Student: How does an antibody grip a patch crowded with lysines, arginines and histidines, with few hydrophobic side chains among them? The target is a cysteine-rich KTR domain-containing protein from Eubacteriales.

Target: MQRAAKPAKLAVKNGWIICPVCKQRTHQHVGPNVEAKGLELWCHRCKTVHVVNIVGGQCFLVSPCR

Starting antibody Fv: VH: QVQLVQSGAEVKKPGSSVKVSCKASGGNFERSLTSWVRQAPGQGLEWMGWILPILGRTNYAQKFQGRVIITADESSNTAYMELNSLKSEDTAVYYCAKEELDDDDDDDDPPVDGLDIWGQGTMVTVSS VL: DIVLTQTPLSLPVSLGDQASISCRSSQSLLDSYGNTFLHWYLQKPGQSPKLLIYKYSNRASGVPDRFSGSGSGTDFTLKISRVEAEDLGVYFCSQDGNTGDVTFGAGTKLELK

Predicted complex (target, then binder):
């Protein structure tokens, strides 16, 4: 069992979460008051799924893309 | 501007195979999907599949599962679609298409989506 | 499997007419993230398809404002306020939603009377 690492922070550009695979804006917008735990973020552009936590306008990757 | 240039027209016999190429000029080839769509004469558009090169991931329409192989060569920014066991019904124009990169840094509009870059098409004729 | 049904399949018009094309989906296209990935393409004679409208209502770059898209759930409409000669061709709706599969409607041919 590995020591818990700090969750990877996904880029957010003008409120749009950036897919860590294709590096393009996803179709998921986050405002400063949006909160989510274990949200399955779908990148429609590259057809990948990322499990994320959203807090304070920031997005953190929970698990590797599927 | 990303452009897609496809290989030339082909005439094939039933039972043979065809491999159509699609070279991208620019863009982020490895991190974006390349899709294949065909159109029989006088008919509509029919999706065949796509490839995401960076993950080596493909998705094929069920109709073509087992007959189609989509590959990519990242060094040449070229995608390939191979269709095996050709039948006369496979006579069609074959297109590659992809989504242009979203470079708008300060736009409040939703991200652009959909296939906005298309190759010129490759006519494949299957006849005895 | 999502099926897109376009009506009409042929739409004869005179230049300057208003035109309306329908696309109905066999399943709702509203995904769990609040997005609807329903797109419209125009294929002019002898040309590759061209993206016209993305996400049911957003005009692609360079598309004139006489084109508008609307709809929700399963029912979608493309309207042309005043048809011009350059608008003639075949219009396809398309979805590329949650499964990663892509489907197209059968097309609507916009043609002169």
């Amino acid at each position: 069992m590995q020591r818990a690492a700090k969750p990877a922070k996904l880029a957010v550009k003008n409120g749009w979460i950036i897919c860590p695979v294709c590096k393009q804006r996803t179709h998921q917008h986050v405002g400063p008051n949006v909160e989510a735990k274990g949200l399955e973020l779908w990148c429609h552009r590259c057809k990948t799924v990322h499990v994320v936590n959203i807090v304070g306008g920031q997005c953190f990757l929970v698990s590797p893309c599927r | 501007q990303v452009q897609l240039v496809q290989s030339g027209a082909e005439v094939k016999k039933p039972g043979s195979s065809v491999k159509v190429s699609c070279k991208a000029s620019g863009g982020n080839f490895e991190r974006s999907l390349t899709s294949w769509v065909r159109q029989a004469p006088g008919q509509g558009l029919e999706w065949m599949g796509w490839i995401l090169p960076i993950l080596g991931r493909t998705n094929y329409a069920q109709k073509f599962q087992g007959r189609v192989i989509i590959t990519a060569d990242e060094s040449s920014n070229t995608a390939y679609m191979e269709l095996n066991s050709l039948k006369s019904e496979d006579t069609a124009v074959y297109y590659c298409a992809k989504e242009e990169l979203d470079d708008d840094d300060d736009d409040d509009d939703p991200p652009v989506d959909g296939l906005d870059i298309w190759g010129q098409g490759t006519m494949v004729t299957v006849s005895s | 499997d999502i099926v897109l049904t376009q009506t009409p399949l042929s739409l004869p018009v005179s230049l300057g007419d208003q035109a309306s094309i329908s696309c109905r989906s066999s399943q709702s296209l509203l995904d769990s993230y609040g997005n609807t990935f329903l797109h419209w393409y125009l294929q002019k004679p002898g040309q590759s398809p061209k993206l016209l409208i993305y996400k049911y209502s957003n005009r692609a770059s360079g598309v004139p404002d006489r084109f508008s898209g609307s709809g929700s759930g399963t029912d979608f409409t493309l309207k042309i306020s005043r048809v011009e000669a350059e608008d003639l061709g075949v219009y396809f709706c398309s979805q590329d939603g949650n499964t990663g599969d892509v489907t197209f409607g059968a097309g609507t041919k916009l043609e002169l009377k």

Tutor: It can pair with the charges, hydrogen-bond to exposed backbone, and lie against rings and side-chain stems. All structures and binding effects here are predicted by a model, not measured in experiments. Numbering is sequential along each chain; antibody residues carry HC (heavy) or LC (light), and unlabelled residues are the target's.

Student: LC Tyr33 touches Leu39, Glu40 and Trp42 and hydrogen-bonds to the Glu40 backbone. What does LC Y33G do?

Tutor: Predicted binding is improved, so this mutant becomes the template, the best design so far, on which replacements are made. Glycine makes no lasting contact, and the contacts don't explain the gain.

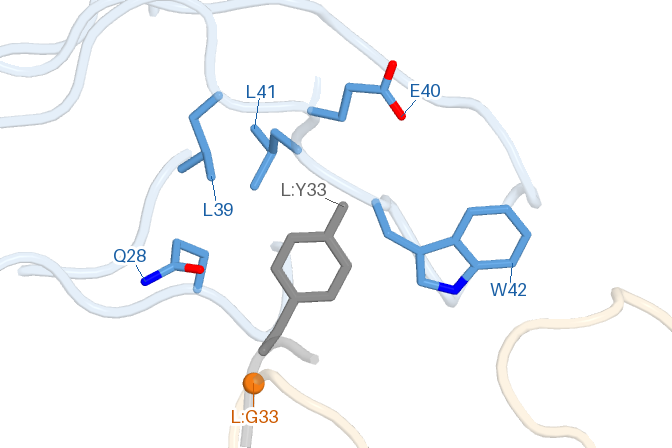
LC Y33G near Leu39, Glu40 and Trp42, with the old side chain gray, the new orange and target residues blue. Throughout, dashed lines are the polar contacts of just the one model drawn; some don't hold up in repeat predictions, and the text doesn't count them.

Student: HC Arg57 hydrogen-bonds to the backbones of Lys47 and Arg66. What about HC R57Q?

Tutor: Predicted affinity falls sharply, and no reliable pose emerges. Glutamine may be too short to make those bonds.

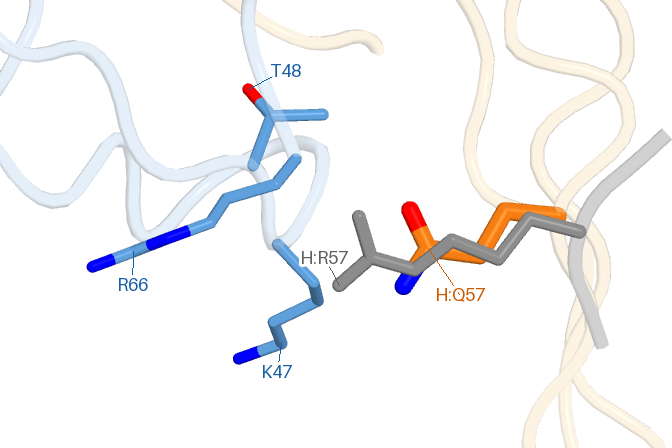
HC R57Q laid onto the template's pose, near Lys47 and Arg66.

Student: HC Asp102 forms salt bridges with Arg25 and Arg45, while HC Pro111 rests against Trp16, Arg25 and His27. And HC D102F with HC P111V?

Tutor: Computed binding goes down steeply, leaving the placement uncertain. Lost charge pairing or a looser loop could be responsible.

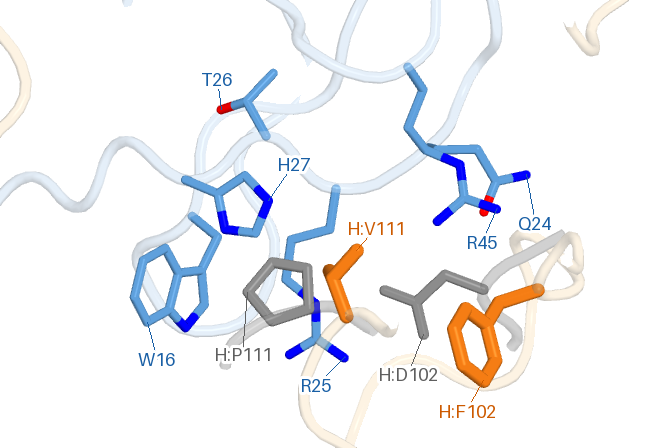
HC D102F and HC P111V near Trp16, Arg25, His27 and Arg45.

Student: What if HC D102P accompanies LC D96G? LC Asp96 hydrogen-bonds to His44 and pairs with Lys47.

Tutor: That mutant is far less likely to bind, by the model, and has no dependable pose. Removing two acids facing a basic surface probably hurts, though their shares can't be separated.

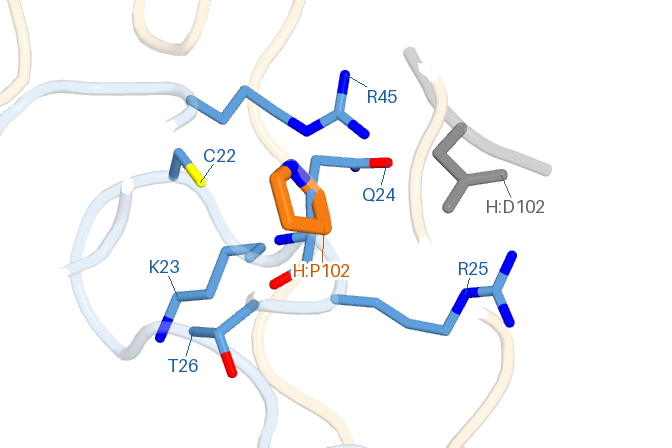
HC D102P laid onto the template's pose, near Gln24, Arg25 and Arg45.

Student: Returning to the arginine at the Lys47 and Arg66 backbones, how does HC R57Y fare?

Tutor: Predicted binding is reduced, with no clear docking. Tyrosine presumably can't reproduce arginine's flexible reach and multiple hydrogen-bond donors.

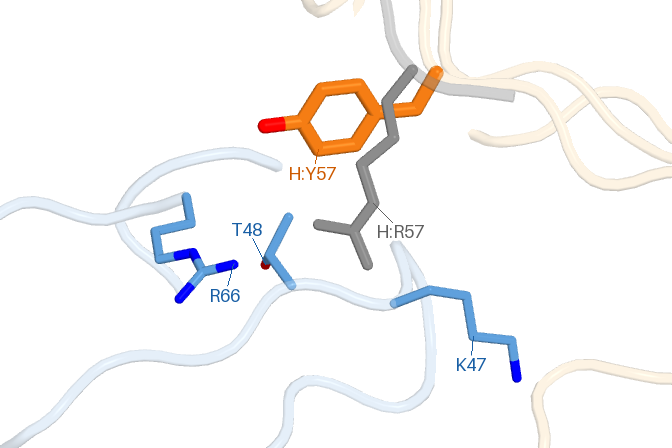
HC R57Y near Lys47, Thr48 and Arg66.

Student: LC Phe37 lies against His27 and His44. What happens with LC F37Q?

Tutor: There is a large fall in predicted affinity, and the complex becomes uncertain. The histidines seem to prefer a flat ring to a flexible amide.

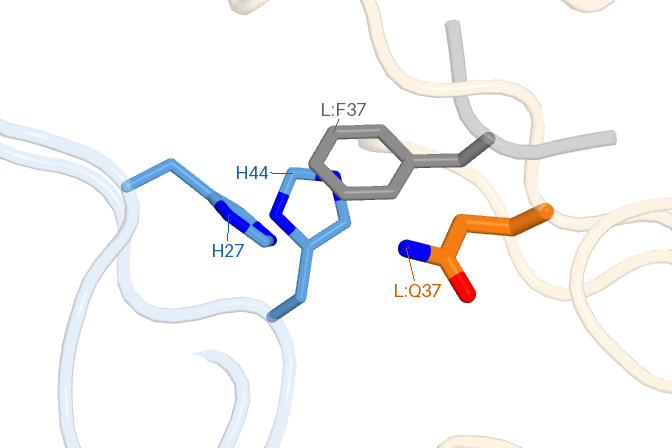
LC F37Q beside His27 and His44.

Student: HC Asp113 touches His27 and hydrogen-bonds to His44, and LC Gly100 grazes Trp42. What do HC D113Y and LC G100R do?

Tutor: Predicted binding is greatly improved, and both enter the template. The tyrosine hydrogen-bonds to His27 and leans on it and Arg45. The arginine lies along Trp42 and Lys47 and bonds to the Lys47 and Arg66 backbones. Together they apparently outweigh lost bonds to Arg25 and between HC Arg57 and Lys47, but neither earns sole credit.

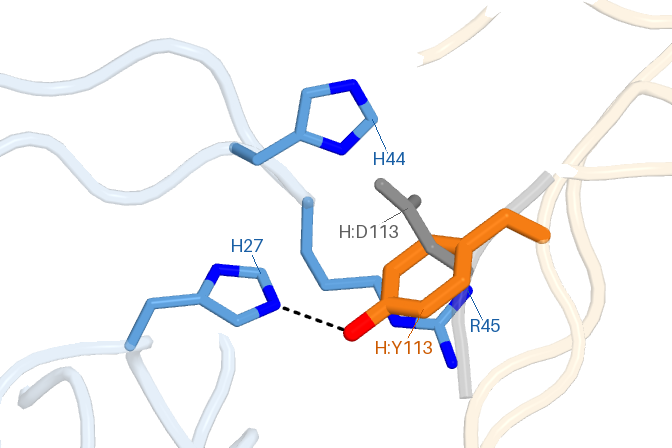
HC D113Y among His27, His44 and Arg45.

Student: HC Leu101 touches Gln24, while LC Asn98 has no regular partner. How about HC L101N with LC N98V?

Tutor: Predicted binding is essentially unchanged, so the template stays. The new asparagine still meets Gln24 and the valine remains unengaged, which may be why.

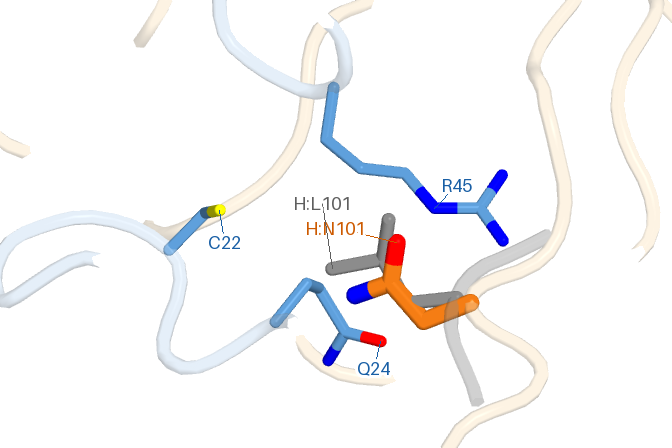
HC L101N near Cys22, Gln24 and Arg45.

Student: Neither HC Asp116 nor LC Gly33 holds a target contact. What comes of HC D116A with the reversion LC G33Y?

Tutor: Predicted affinity rises, and both are kept. The restored tyrosine now touches His27 and Gln28 and bonds to the Trp42 backbone. The alanine has no steady partner, but HC Glu100 and HC Leu101 gain contacts with Arg45. Either the tyrosine's new setting or an adjusted HC loop could account for it.

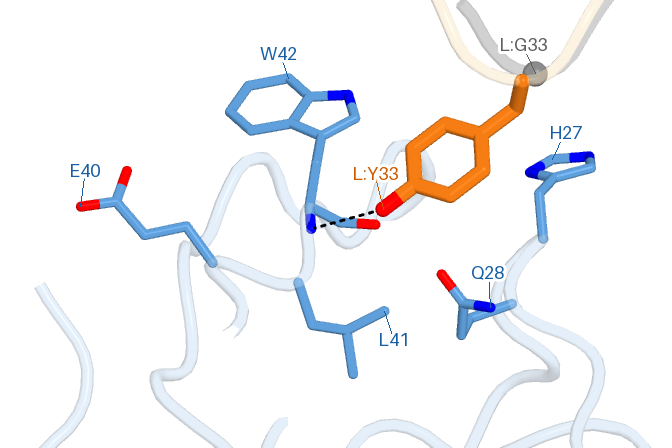
LC G33Y near His27, Gln28 and Trp42.

Student: HC Leu33 sits against Cys46 and Lys47. And HC L33R?

Tutor: Computed binding goes far down. The pose changes, with the arginine bonding to the Val21 backbone and lying near Arg45. Extra length and charge repulsion are plausible causes.

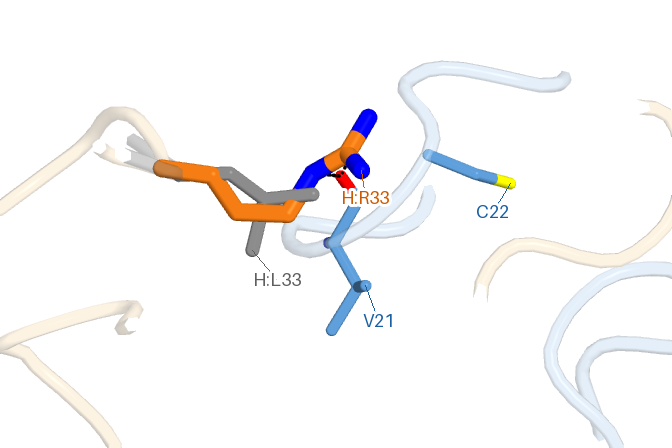
HC L33R near Val21 and Cys22, with the template laid onto the new pose.

Student: HC Arg31 bonds to the Val21 backbone and touches Cys22 and Lys23. Suppose HC R31W joins LC R100Q, at the arginine spanning Trp42, Lys47 and Arg66?

Tutor: Predicted binding is greatly reduced, without a trustworthy pose. Both arginines bond to target backbone, so losing either might matter.

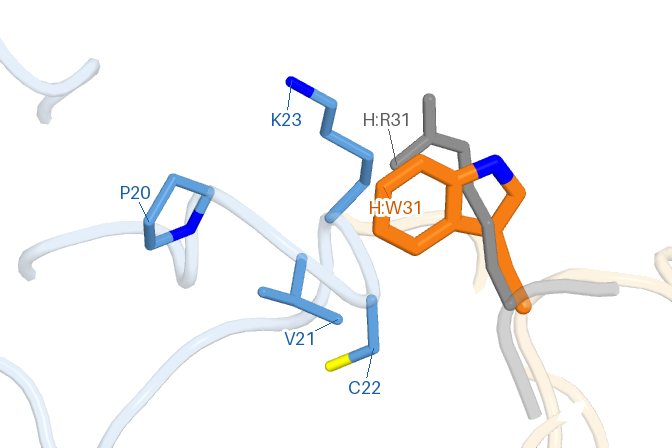
HC R31W laid onto the template's pose, near Val21, Cys22 and Lys23.

Student: HC Pro111 now touches Arg25, and LC Tyr33 meets His27, Gln28 and Trp42. What about HC P111S with LC Y33S?

Tutor: Computed binding holds about level, and the template stands. The HC serine only brushes Arg25 and Arg45, and the LC serine His27, suggesting that neither ring is essential.

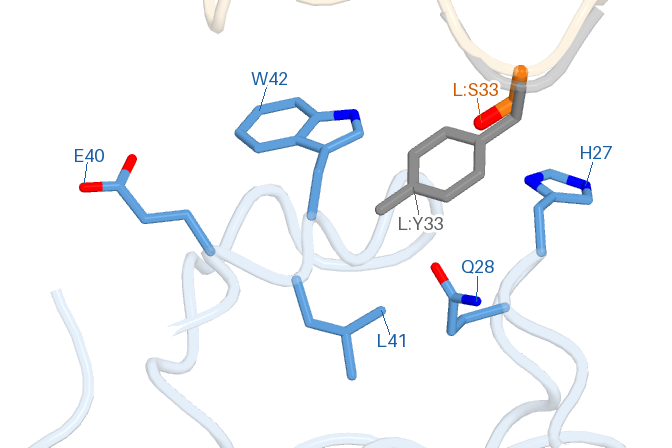
LC Y33S near His27, Gln28 and Trp42.

Student: HC Asp107 skims Asn14, while HC Tyr113 contacts His27, His44 and Arg45. How do HC D107I and HC Y113L fare?

Tutor: Predicted affinity falls. Isoleucine gains contacts with Lys13, Asn14 and Arg25, but leucine keeps only Arg45, and LC Asp96 loses its salt bridge. Those losses may outweigh the gains.

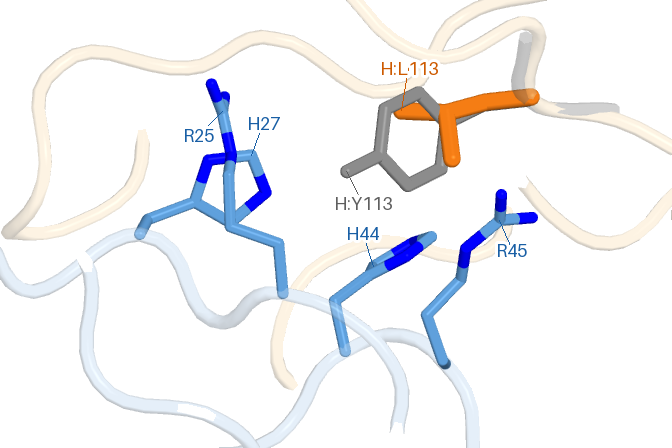
HC Y113L near His27, His44 and Arg45.

Student: And HC Y113E with LC R100P, replacing that same tyrosine and the arginine along Trp42 and Lys47?

Tutor: By the model, this mutant is less likely to bind. Glutamate pairs with Arg45 and bonds to His44 but leaves His27; proline retains Trp42 and a bond to Lys47 but loses Arg66. An added salt bridge seemingly doesn't compensate.

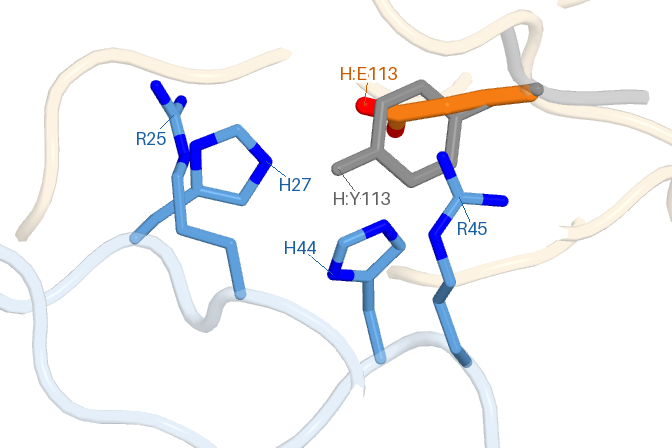
HC Y113E near His27, His44 and Arg45.

Student: What if HC Y113L comes with HC R31M, at the arginine bonded to the Val21 backbone?

Tutor: Computed binding drops heavily, and no pose is convincing. Neither new side chain can donate the old hydrogen bonds, which may contribute.

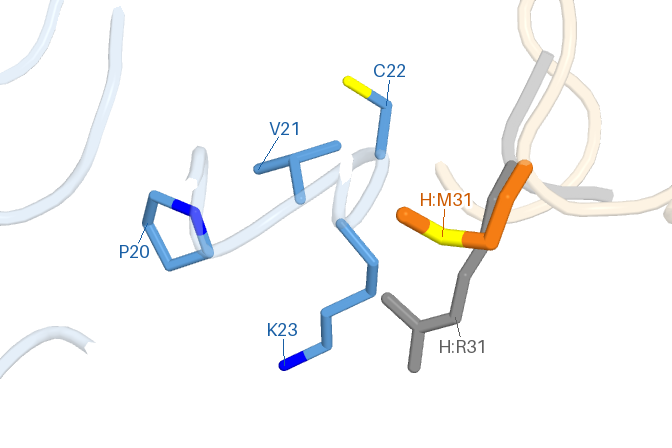
HC R31M laid onto the template's pose, near Val21, Cys22 and Lys23.

Student: LC Gly97 lightly touches Trp42, His44 and Lys47. What does LC G97W do?

Tutor: Predicted binding is much reduced. Tryptophan meets Lys47, but hydrogen bonds from LC Tyr33 to Trp42 and LC Asp96 to His44 disappear. Its bulk probably displaces its neighbours.

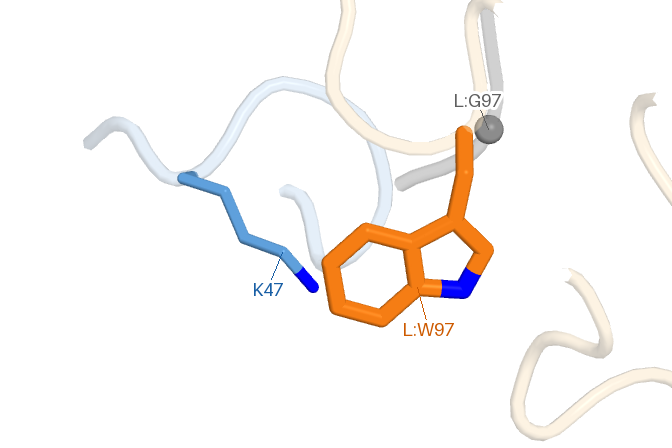
LC G97W beside Lys47, with the template laid onto the new pose.

Student: HC Arg57 now holds Arg66, and LC Asp96 holds His44 and Lys47. What about HC R57F with LC D96E?

Tutor: Predicted affinity falls a long way, with the docking unresolved. Phenylalanine can't donate arginine's hydrogen bond, and glutamate may overreach despite keeping the charge.

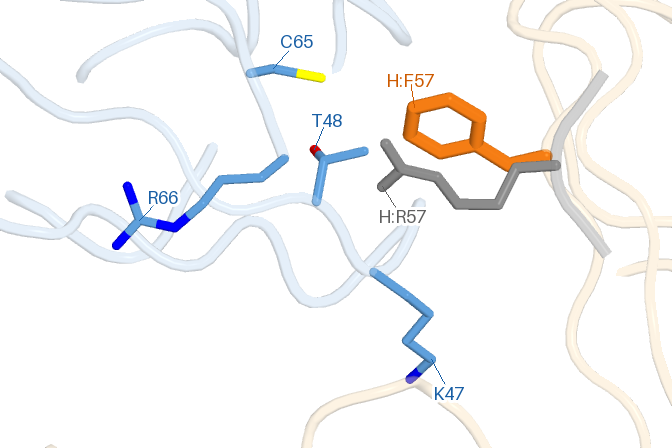
HC R57F laid onto the template's pose, near Lys47, Cys65 and Arg66.

Student: Which design comes out best?

Tutor: The template carrying HC D113Y, HC D116A and LC G100R, with LC Tyr33 restored. Its predicted binding is greatly improved over the start, and its interface is modelled confidently.

Final design: VH: QVQLVQSGAEVKKPGSSVKVSCKASGGNFERSLTSWVRQAPGQGLEWMGWILPILGRTNYAQKFQGRVIITADESSNTAYMELNSLKSEDTAVYYCAKEELDDDDDDDDPPVYGLAIWGQGTMVTVSS VL: DIVLTQTPLSLPVSLGDQASISCRSSQSLLDSYGNTFLHWYLQKPGQSPKLLIYKYSNRASGVPDRFSGSGSGTDFTLKISRVEAEDLGVYFCSQDGNTRDVTFGAGTKLELK

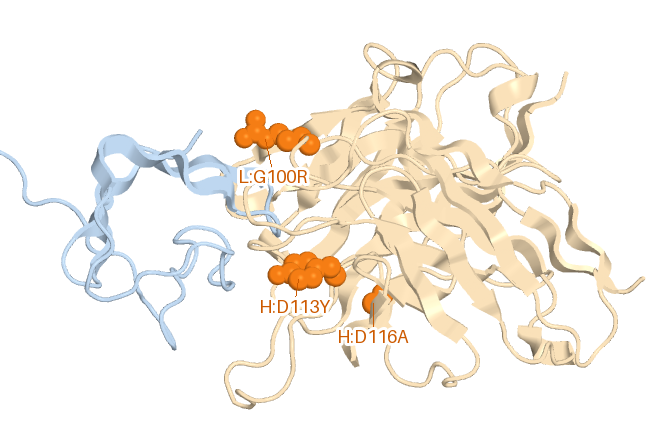
The final complex, with the target pale blue, the antibody pale orange and side chains differing from the start as orange spheres.

Student: So what does this target want from a binder?

Tutor: The predictions favor aromatic rings against His27 and His44, from LC Phe37 and HC Tyr113, and acids facing Arg45 and Lys47, from HC Asp102 and LC Asp96. Despite the target's positive charge, they also favor arginines that reach its backbone: HC Arg31, HC Arg57 and LC Arg100. Of all these, only LC Phe37 and HC Arg57 are replaced alone, so the rest are less certain.

HC Leu101, HC Pro111 and LC Tyr33 appear more tolerant. The predictions argue against arginine in place of HC Leu33, bulk at LC Gly97, and giving up the central rings, acids or backbone hydrogen bonds.